The target is the single-stranded DNA-binding protein of an Acidimicrobiales bacterium: MNVVVLHGTLSSDAVTRALPSGDRLVQLELTIREAGSPTASVPLAWIGAPARATSWLAGTELVVRGRVQRRFFRVSGTTSSRTEVVVEAAVPARQRARASALVRAASVVLADGSETDALEVR

Our starting nanobody, numbered sequentially along its chain, is: QVQLQESGGGLVEAGGSLRLSCLGSGLASSLPSVGWFRQAPGKEREFVASIILINGNTNYADSVKGRFTISRDNAKNTVYLQMSSLKPEDTAVYYCAGLSTWGDEVWGQGTQVTVSS

All structures and binding changes here are computed predictions, and none has been confirmed by measurement.

## Design 1: I52H and I54M

We begin with I52H and I54M in CDR2, and the nanobody is predicted to bind much more weakly. Originally, Ile52 rests against the target's Ile47, while Ile54 lies against the target's Arg67, Val86 and Glu88. The variant has no reliable placement on the target, so we can only suspect that these strand residues prefer compact, branched partners. We keep the starting design.

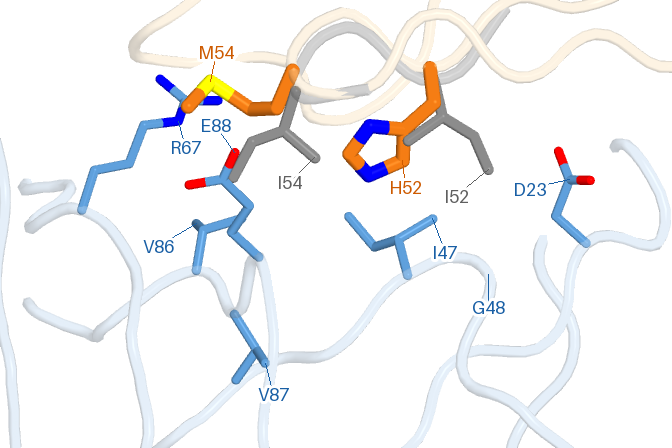
I52H and I54M are overlaid on the earlier pose near target Ile47, Arg67, Val86 and Glu88, with old side chains gray, new ones orange and target residues blue. The close-ups each come from a single predicted structure, whose polar contacts are dashed; a bond that most other predictions lack is treated as absent in the text.

## Design 2: S50T and I52F

With S50T and I52F, also in CDR2, the modelled interaction gets much weaker. In the starting design, Ser50 hydrogen-bonds to the target's Asp23. Threonine keeps the hydroxyl but adds a methyl, and phenylalanine brings a large ring to the position facing target Ile47. Crowding is plausible, although there is no trustworthy complex to show it.

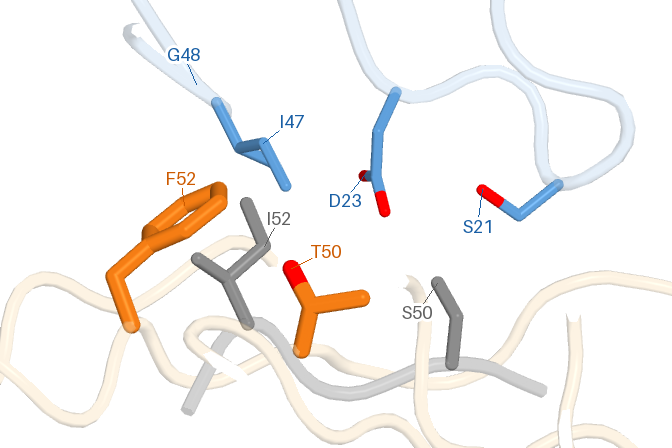
S50T and I52F appear with target Ser21, Asp23, Ile47 and Gly48.

## Design 3: P32L and W102D

Combining P32L in CDR1 with W102D in CDR3 is strongly disfavored by the calculation. Pro32 originally touches target Ile47, and Trp102 lies against target Arg71 and Arg82. Aspartate might seem a natural partner for arginines, but it gives up the broad aromatic face they can rest on. The variant's position is uncertain, and either replacement could be responsible.

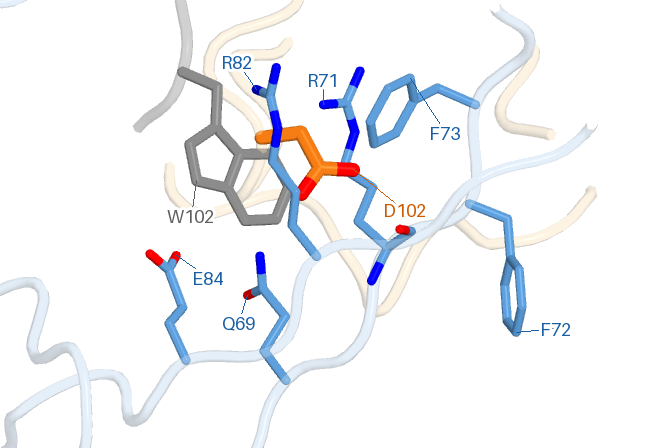
W102D is overlaid on the earlier pose near target Arg71, Phe73, Arg82 and Glu84.

## Design 4: L31Q

Next comes L31Q in CDR1, which is predicted to bind about as well as the starting design. Leu31 has no consistent partner on the target, and glutamine only grazes target Gln69. So little contact probably leaves little to gain or lose, and we retain leucine.

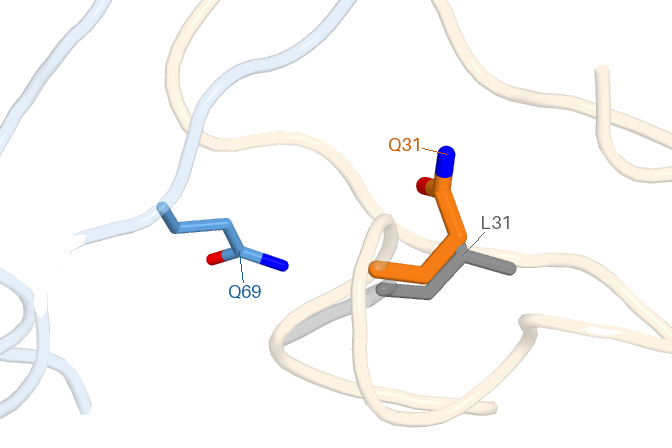
L31Q is shown beside target Gln69.

## Design 5: I52M and T101Y

The nanobody carrying I52M and T101Y is expected to be a much weaker binder. Thr101, in CDR3, normally nestles against the target's Leu25, Ala45 and Ile47. It also hydrogen-bonds to target Glu84 and, through its backbone, to Gln27. Tyrosine may be too large for this partly polar site, but the variant cannot be placed reliably, and Ile52 changes too.

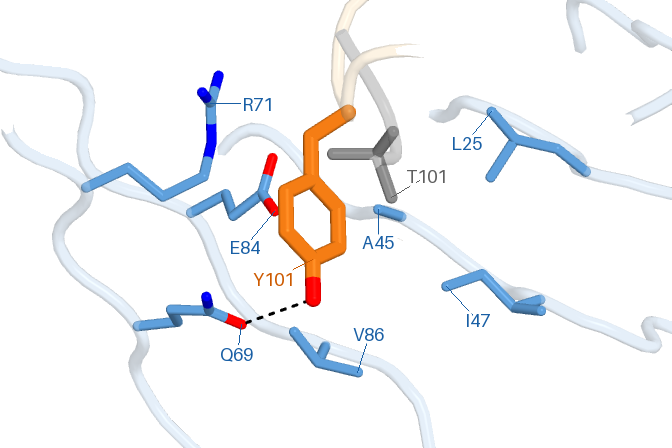
T101Y appears among target Leu25, Ala45, Ile47, Arg71 and Glu84.

## Design 6: S100T

We make S100T alone in CDR3, and the design is predicted to bind far worse. Ser100 only brushes target Leu19 and Arg71, and the threonine variant yields no dependable binding arrangement. The contacts don't explain so large an effect. Perhaps branching next to the backbone disturbs the loop.

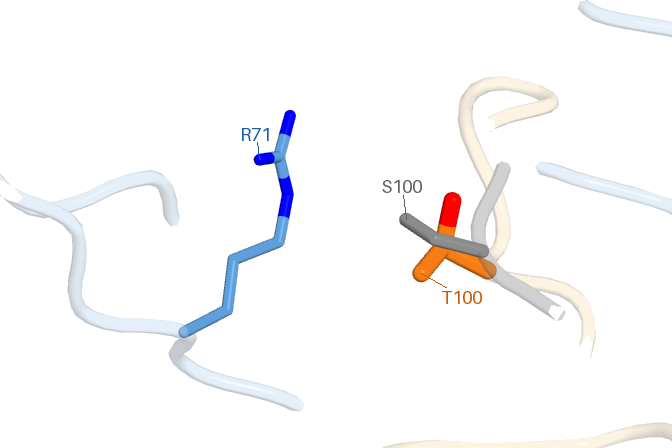
S100T is shown with target Arg71.

## Design 7: S100G and E105D

With S100G and E105D in CDR3, the modelled interaction gets stronger. Gly100 lightly touches target Arg17, Leu19 and Leu25, while the shorter Asp105 keeps only a trace of glutamate's contact with target Pro20.

The gains appear elsewhere. The binder's Pro32 meets target Arg71, Trp102 reaches target Gln27, and Asp104 forms a backbone-to-backbone hydrogen bond with target Arg74. Meanwhile, Thr101 lets go of target Leu25, Gln27 and Ala45. This suggests that the loop settles differently. We carry both replacements forward in the best design so far.

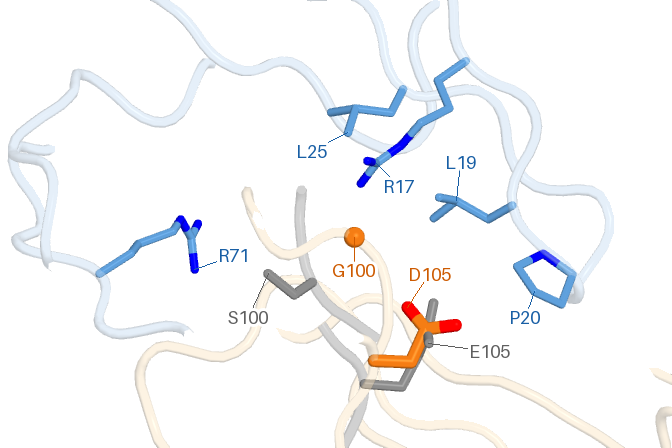
S100G and E105D appear with target Arg17, Leu19, Pro20, Leu25 and Arg71.

## Design 8: S33Y and D104F

Adding S33Y in CDR1 and D104F in CDR3 gives a design predicted to bind more weakly. Ser33 scarcely reaches target Asp23 and Ile47, whereas tyrosine lies against the target's Leu19 and Ile47 and hydrogen-bonds to its Ser21 and Asp23. However, Phe104 contacts target Pro20 in place of Arg74, and the binder's Ser50 loses its bond to Asp23. These losses may outweigh the new contacts, though we cannot separate the two replacements.

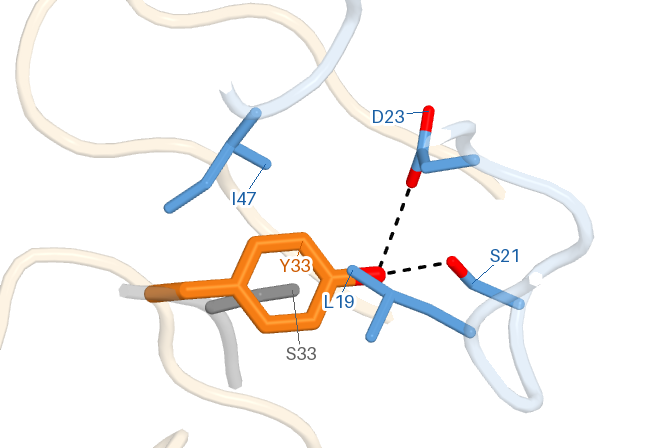
S33Y is shown with target Leu19, Ser21, Asp23 and Ile47.

## Design 9: S33D and D105E

Here S33D accompanies D105E, which restores the original glutamate, and the calculation strongly disfavors the pair. Ser33 and Asp105 make only glancing contacts, and the variant has no convincing placement. Aspartate at position 33 could be repelled by the nearby target Asp23, but the reversal at 105 may also contribute.

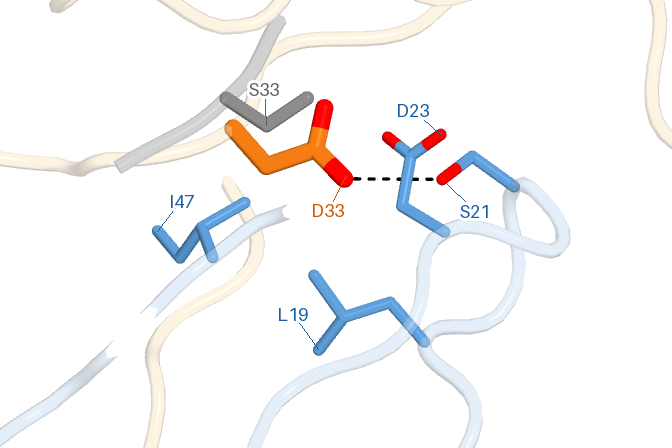
S33D appears with target Leu19, Ser21, Asp23 and Ile47.

## Design 10: D104N

D104N by itself is predicted to bind worse than the best design so far. Asp104 lies against target Arg74 and bonds to its backbone, while asparagine sits against target Phe73. The binder's Trp102 also loses target Gln27 and Glu84, although Thr101 regains target Leu25. Since the side chain hardly changes size, its negative charge probably matters beside this arginine-rich strand.

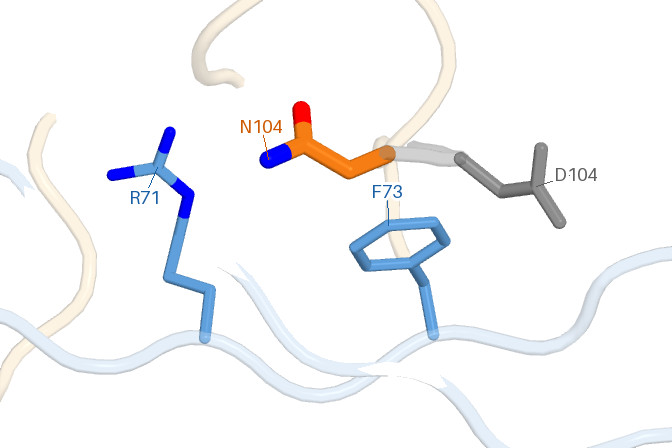
D104N is shown near target Arg71 and Phe73, with the old binder overlaid on the new pose.

## Design 11: I52H

Now we see I52H alone, and the modelled interaction gets much weaker. In the best design so far, Ile52 touches target Asp23 and Ile47. With histidine, no reliable complex emerges. This replacement is therefore damaging without help from I54M, perhaps because a flat, polar ring poorly matches the hydrocarbon side chain of Ile47.

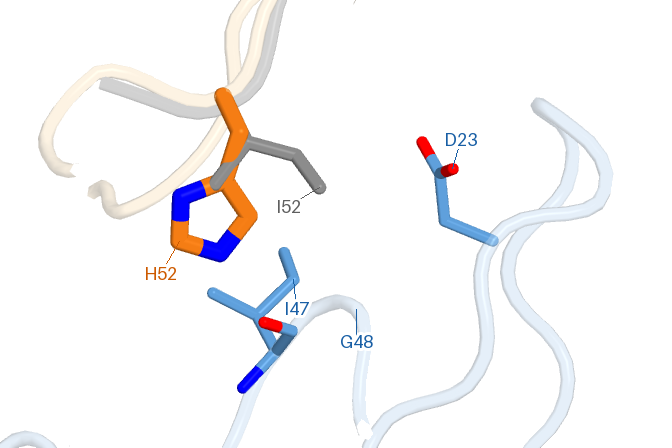
I52H is overlaid on the earlier pose beside target Asp23, Ile47 and Gly48.

## Design 12: S50L

With S50L, we expect a weaker binder. Leucine touches target Ser21 and Asp23 but cannot reproduce serine's hydrogen bond to the latter. The binder's Asn59 picks up a bond to Asp23, while Ile52 loses contact with it. A small hydroxyl seems to suit this carboxylate better than a bulky nonpolar group.

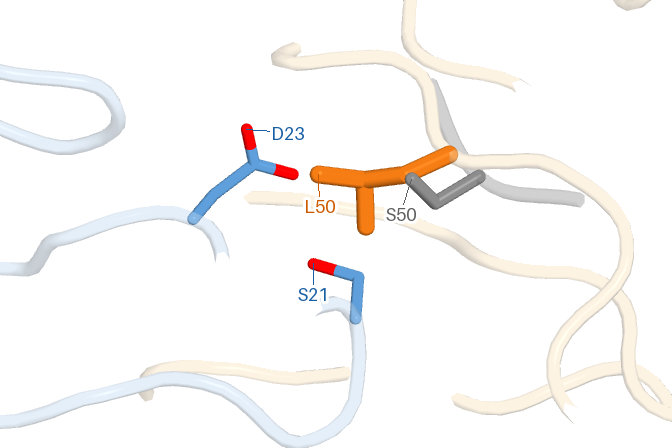
S50L appears beside target Ser21 and Asp23.

## Design 13: S33Y and I52L

S33Y returns alongside I52L, and this design is predicted to bind much more weakly. Its placement is too uncertain to give us new contacts. Tyr33 is compatible with a defined complex in design 8, so suspicion falls on leucine, whose different branching may fit target Asp23 and Ile47 less well than isoleucine's. The two replacements could also interfere with each other.

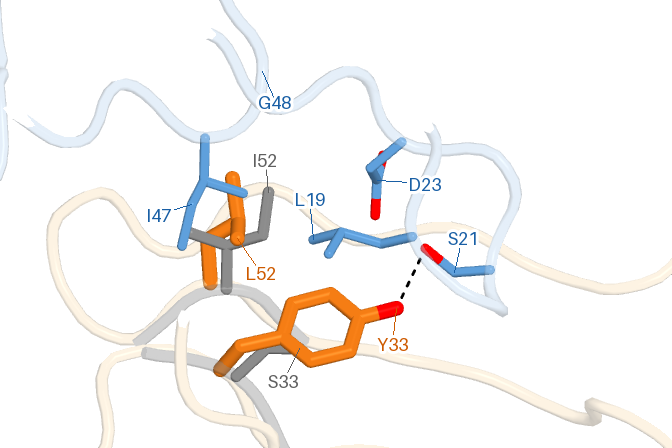
S33Y and I52L are shown with target Leu19, Ser21, Asp23 and Ile47.

## Design 14: S50T and I52Q

The pair S50T and I52Q is heavily disfavored by the calculation. Again we alter the residues facing target Asp23 and Ile47, and again no dependable complex results. Glutamine's polar amide may be a poor neighbor for Ile47. Threonine's own effect remains unclear, because here, as in design 2, position 52 changes with it.

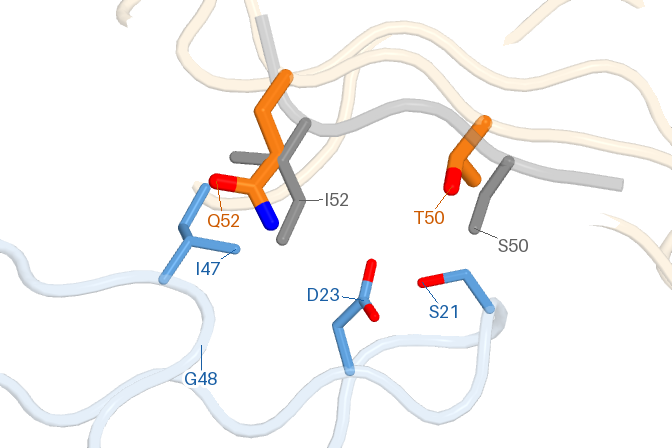
S50T and I52Q appear with target Ser21, Asp23, Ile47 and Gly48.

## Design 15: G100S

G100S restores the original serine, and predicted binding stays about the same. Where glycine makes only light contacts, serine hydrogen-bonds to target Arg71. The binder's Thr101 recovers target Leu25, Gln27 and Ala45, while the contacts gained in design 7 disappear.

The two arrangements seem comparable. Since this variant differs from the start only by E105D, that replacement probably accounts for the earlier gain, though its faint contact doesn't tell us why. We keep Gly100.

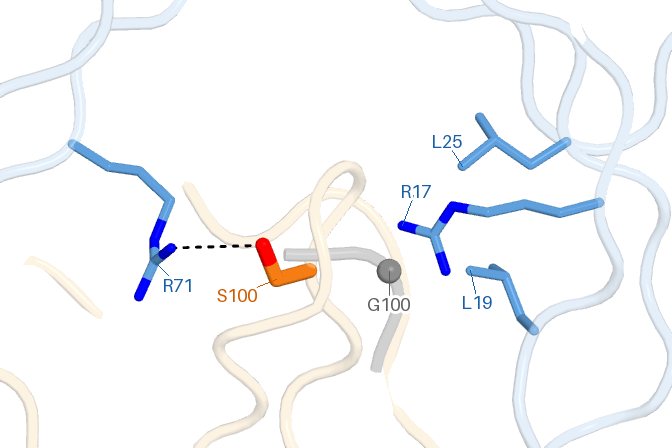
G100S is shown with target Arg17, Leu19, Leu25 and Arg71.

## Design 16: S30P

With S30P in CDR1, the nanobody is predicted to bind much more tightly. Serine only skims target Gln69, Arg70 and Arg71, and proline is similarly light on Gln69 and Arg71. Around it, however, the binder's Leu31 now meets target Arg71, Pro32 reaches target Val86, and Thr101 regains target Leu25.

There are losses too: Ile52 leaves target Asp23, Trp102 leaves target Gln27, and Thr101 drops a backbone hydrogen bond to target Arg17. Proline restricts the backbone, so it may hold CDR1 in a shape that presents its neighbors well. This becomes the best design so far.

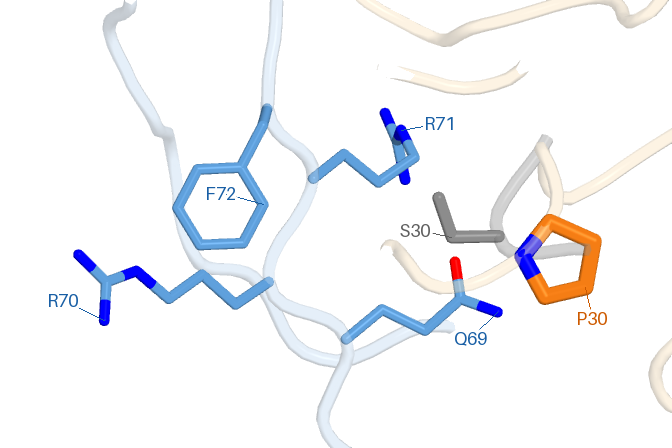
S30P appears beside target Gln69, Arg70, Arg71 and Phe72.

## Design 17: L31F and S50R

We add L31F and S50R, and the modelled interaction gets weaker. Arg50 replaces serine's hydrogen bond with a salt bridge to target Asp23, and both it and the binder's Phe37 touch target Ser21. But Phe31 hardly reaches target Arg71, which leucine contacts well. That loss, or the cost of confining a long charged side chain, may outweigh the salt bridge.

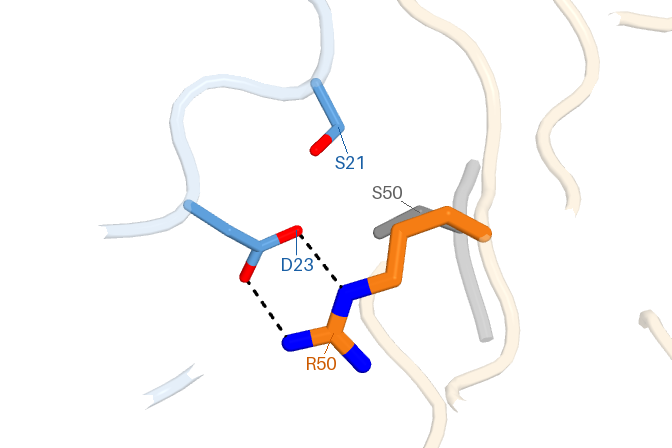
S50R is shown with target Ser21 and Asp23.

## Design 18: I54Y

The I54Y design is expected to be a weaker binder. Tyrosine hydrogen-bonds to the target's Trp46 and Ile47 backbone and still touches its Glu88, but gives up isoleucine's contacts with Arg67 and Val86. The binder's Pro32 also loses target Arg71 and Val86, and Thr101 no longer presses against target Glu84. The larger ring apparently gains hydrogen bonds at the expense of close fit.

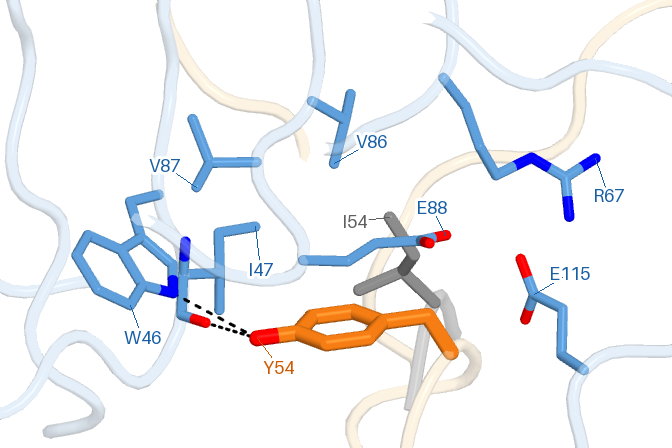
I54Y appears among target Trp46, Ile47, Arg67, Val86 and Glu88.

## Design 19: I54K and D104S

Together, I54K and D104S give a design predicted to bind far worse. In the best design so far, Asp104 forms a salt bridge with target Arg71, which serine cannot make. Lysine at 54 could pair with target Glu88, but could also be repelled by target Arg67. Without a reliable complex, we cannot apportion the loss.

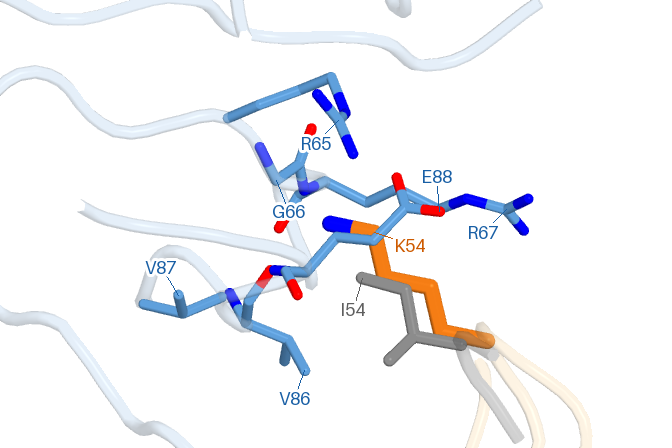
I54K is overlaid on the earlier pose near target Arg65, Arg67, Val86 and Glu88.

## What this target wants

The overall best is design 16, carrying S30P, S100G and E105D: QVQLQESGGGLVEAGGSLRLSCLGSGLASPLPSVGWFRQAPGKEREFVASIILINGNTNYADSVKGRFTISRDNAKNTVYLQMSSLKPEDTAVYYCAGLGTWGDDVWGQGTQVTVSS

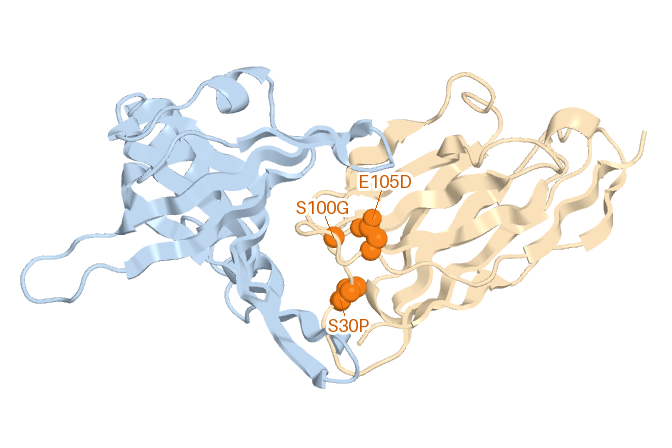
The whole final complex shows the target in pale blue and the binder in pale orange, with side chains that differ from the start as orange spheres.

This nanobody is predicted to bind much more tightly than the starting one, with moderate confidence in the modelled interface.

The predictions favor compact nonpolar side chains against the target's strands: Leu31 by Arg71, Pro32 and Ile52 on Ile47, and Ile54 by Arg67, Val86 and Glu88. They favor a small hydrogen-bond donor, Ser50, at target Asp23. In CDR3, the preferred design keeps small, polar Thr101 between target Ile47 and Glu84, aromatic Trp102 against target Arg71, Phe73 and Arg82, and acidic Asp104 paired with Arg71. The binder's hydrophobic Phe37, Phe47 and Leu99 cover the target's Pro20 and Ser21 loop, although their importance is untested.

The predicted gains come from positions that hardly touch the target, probably through loop shape: proline at 30, and aspartate at 105 with glycine or serine at 100. The calculations argue against threonine at 100, leucine at 50, tyrosine at 54 and removing the charge at 104. Every design that replaces Ile52 is strongly disfavored, though only histidine is tested alone. A new hydrogen bond or salt bridge is not enough to improve predicted binding here when the existing close fit suffers.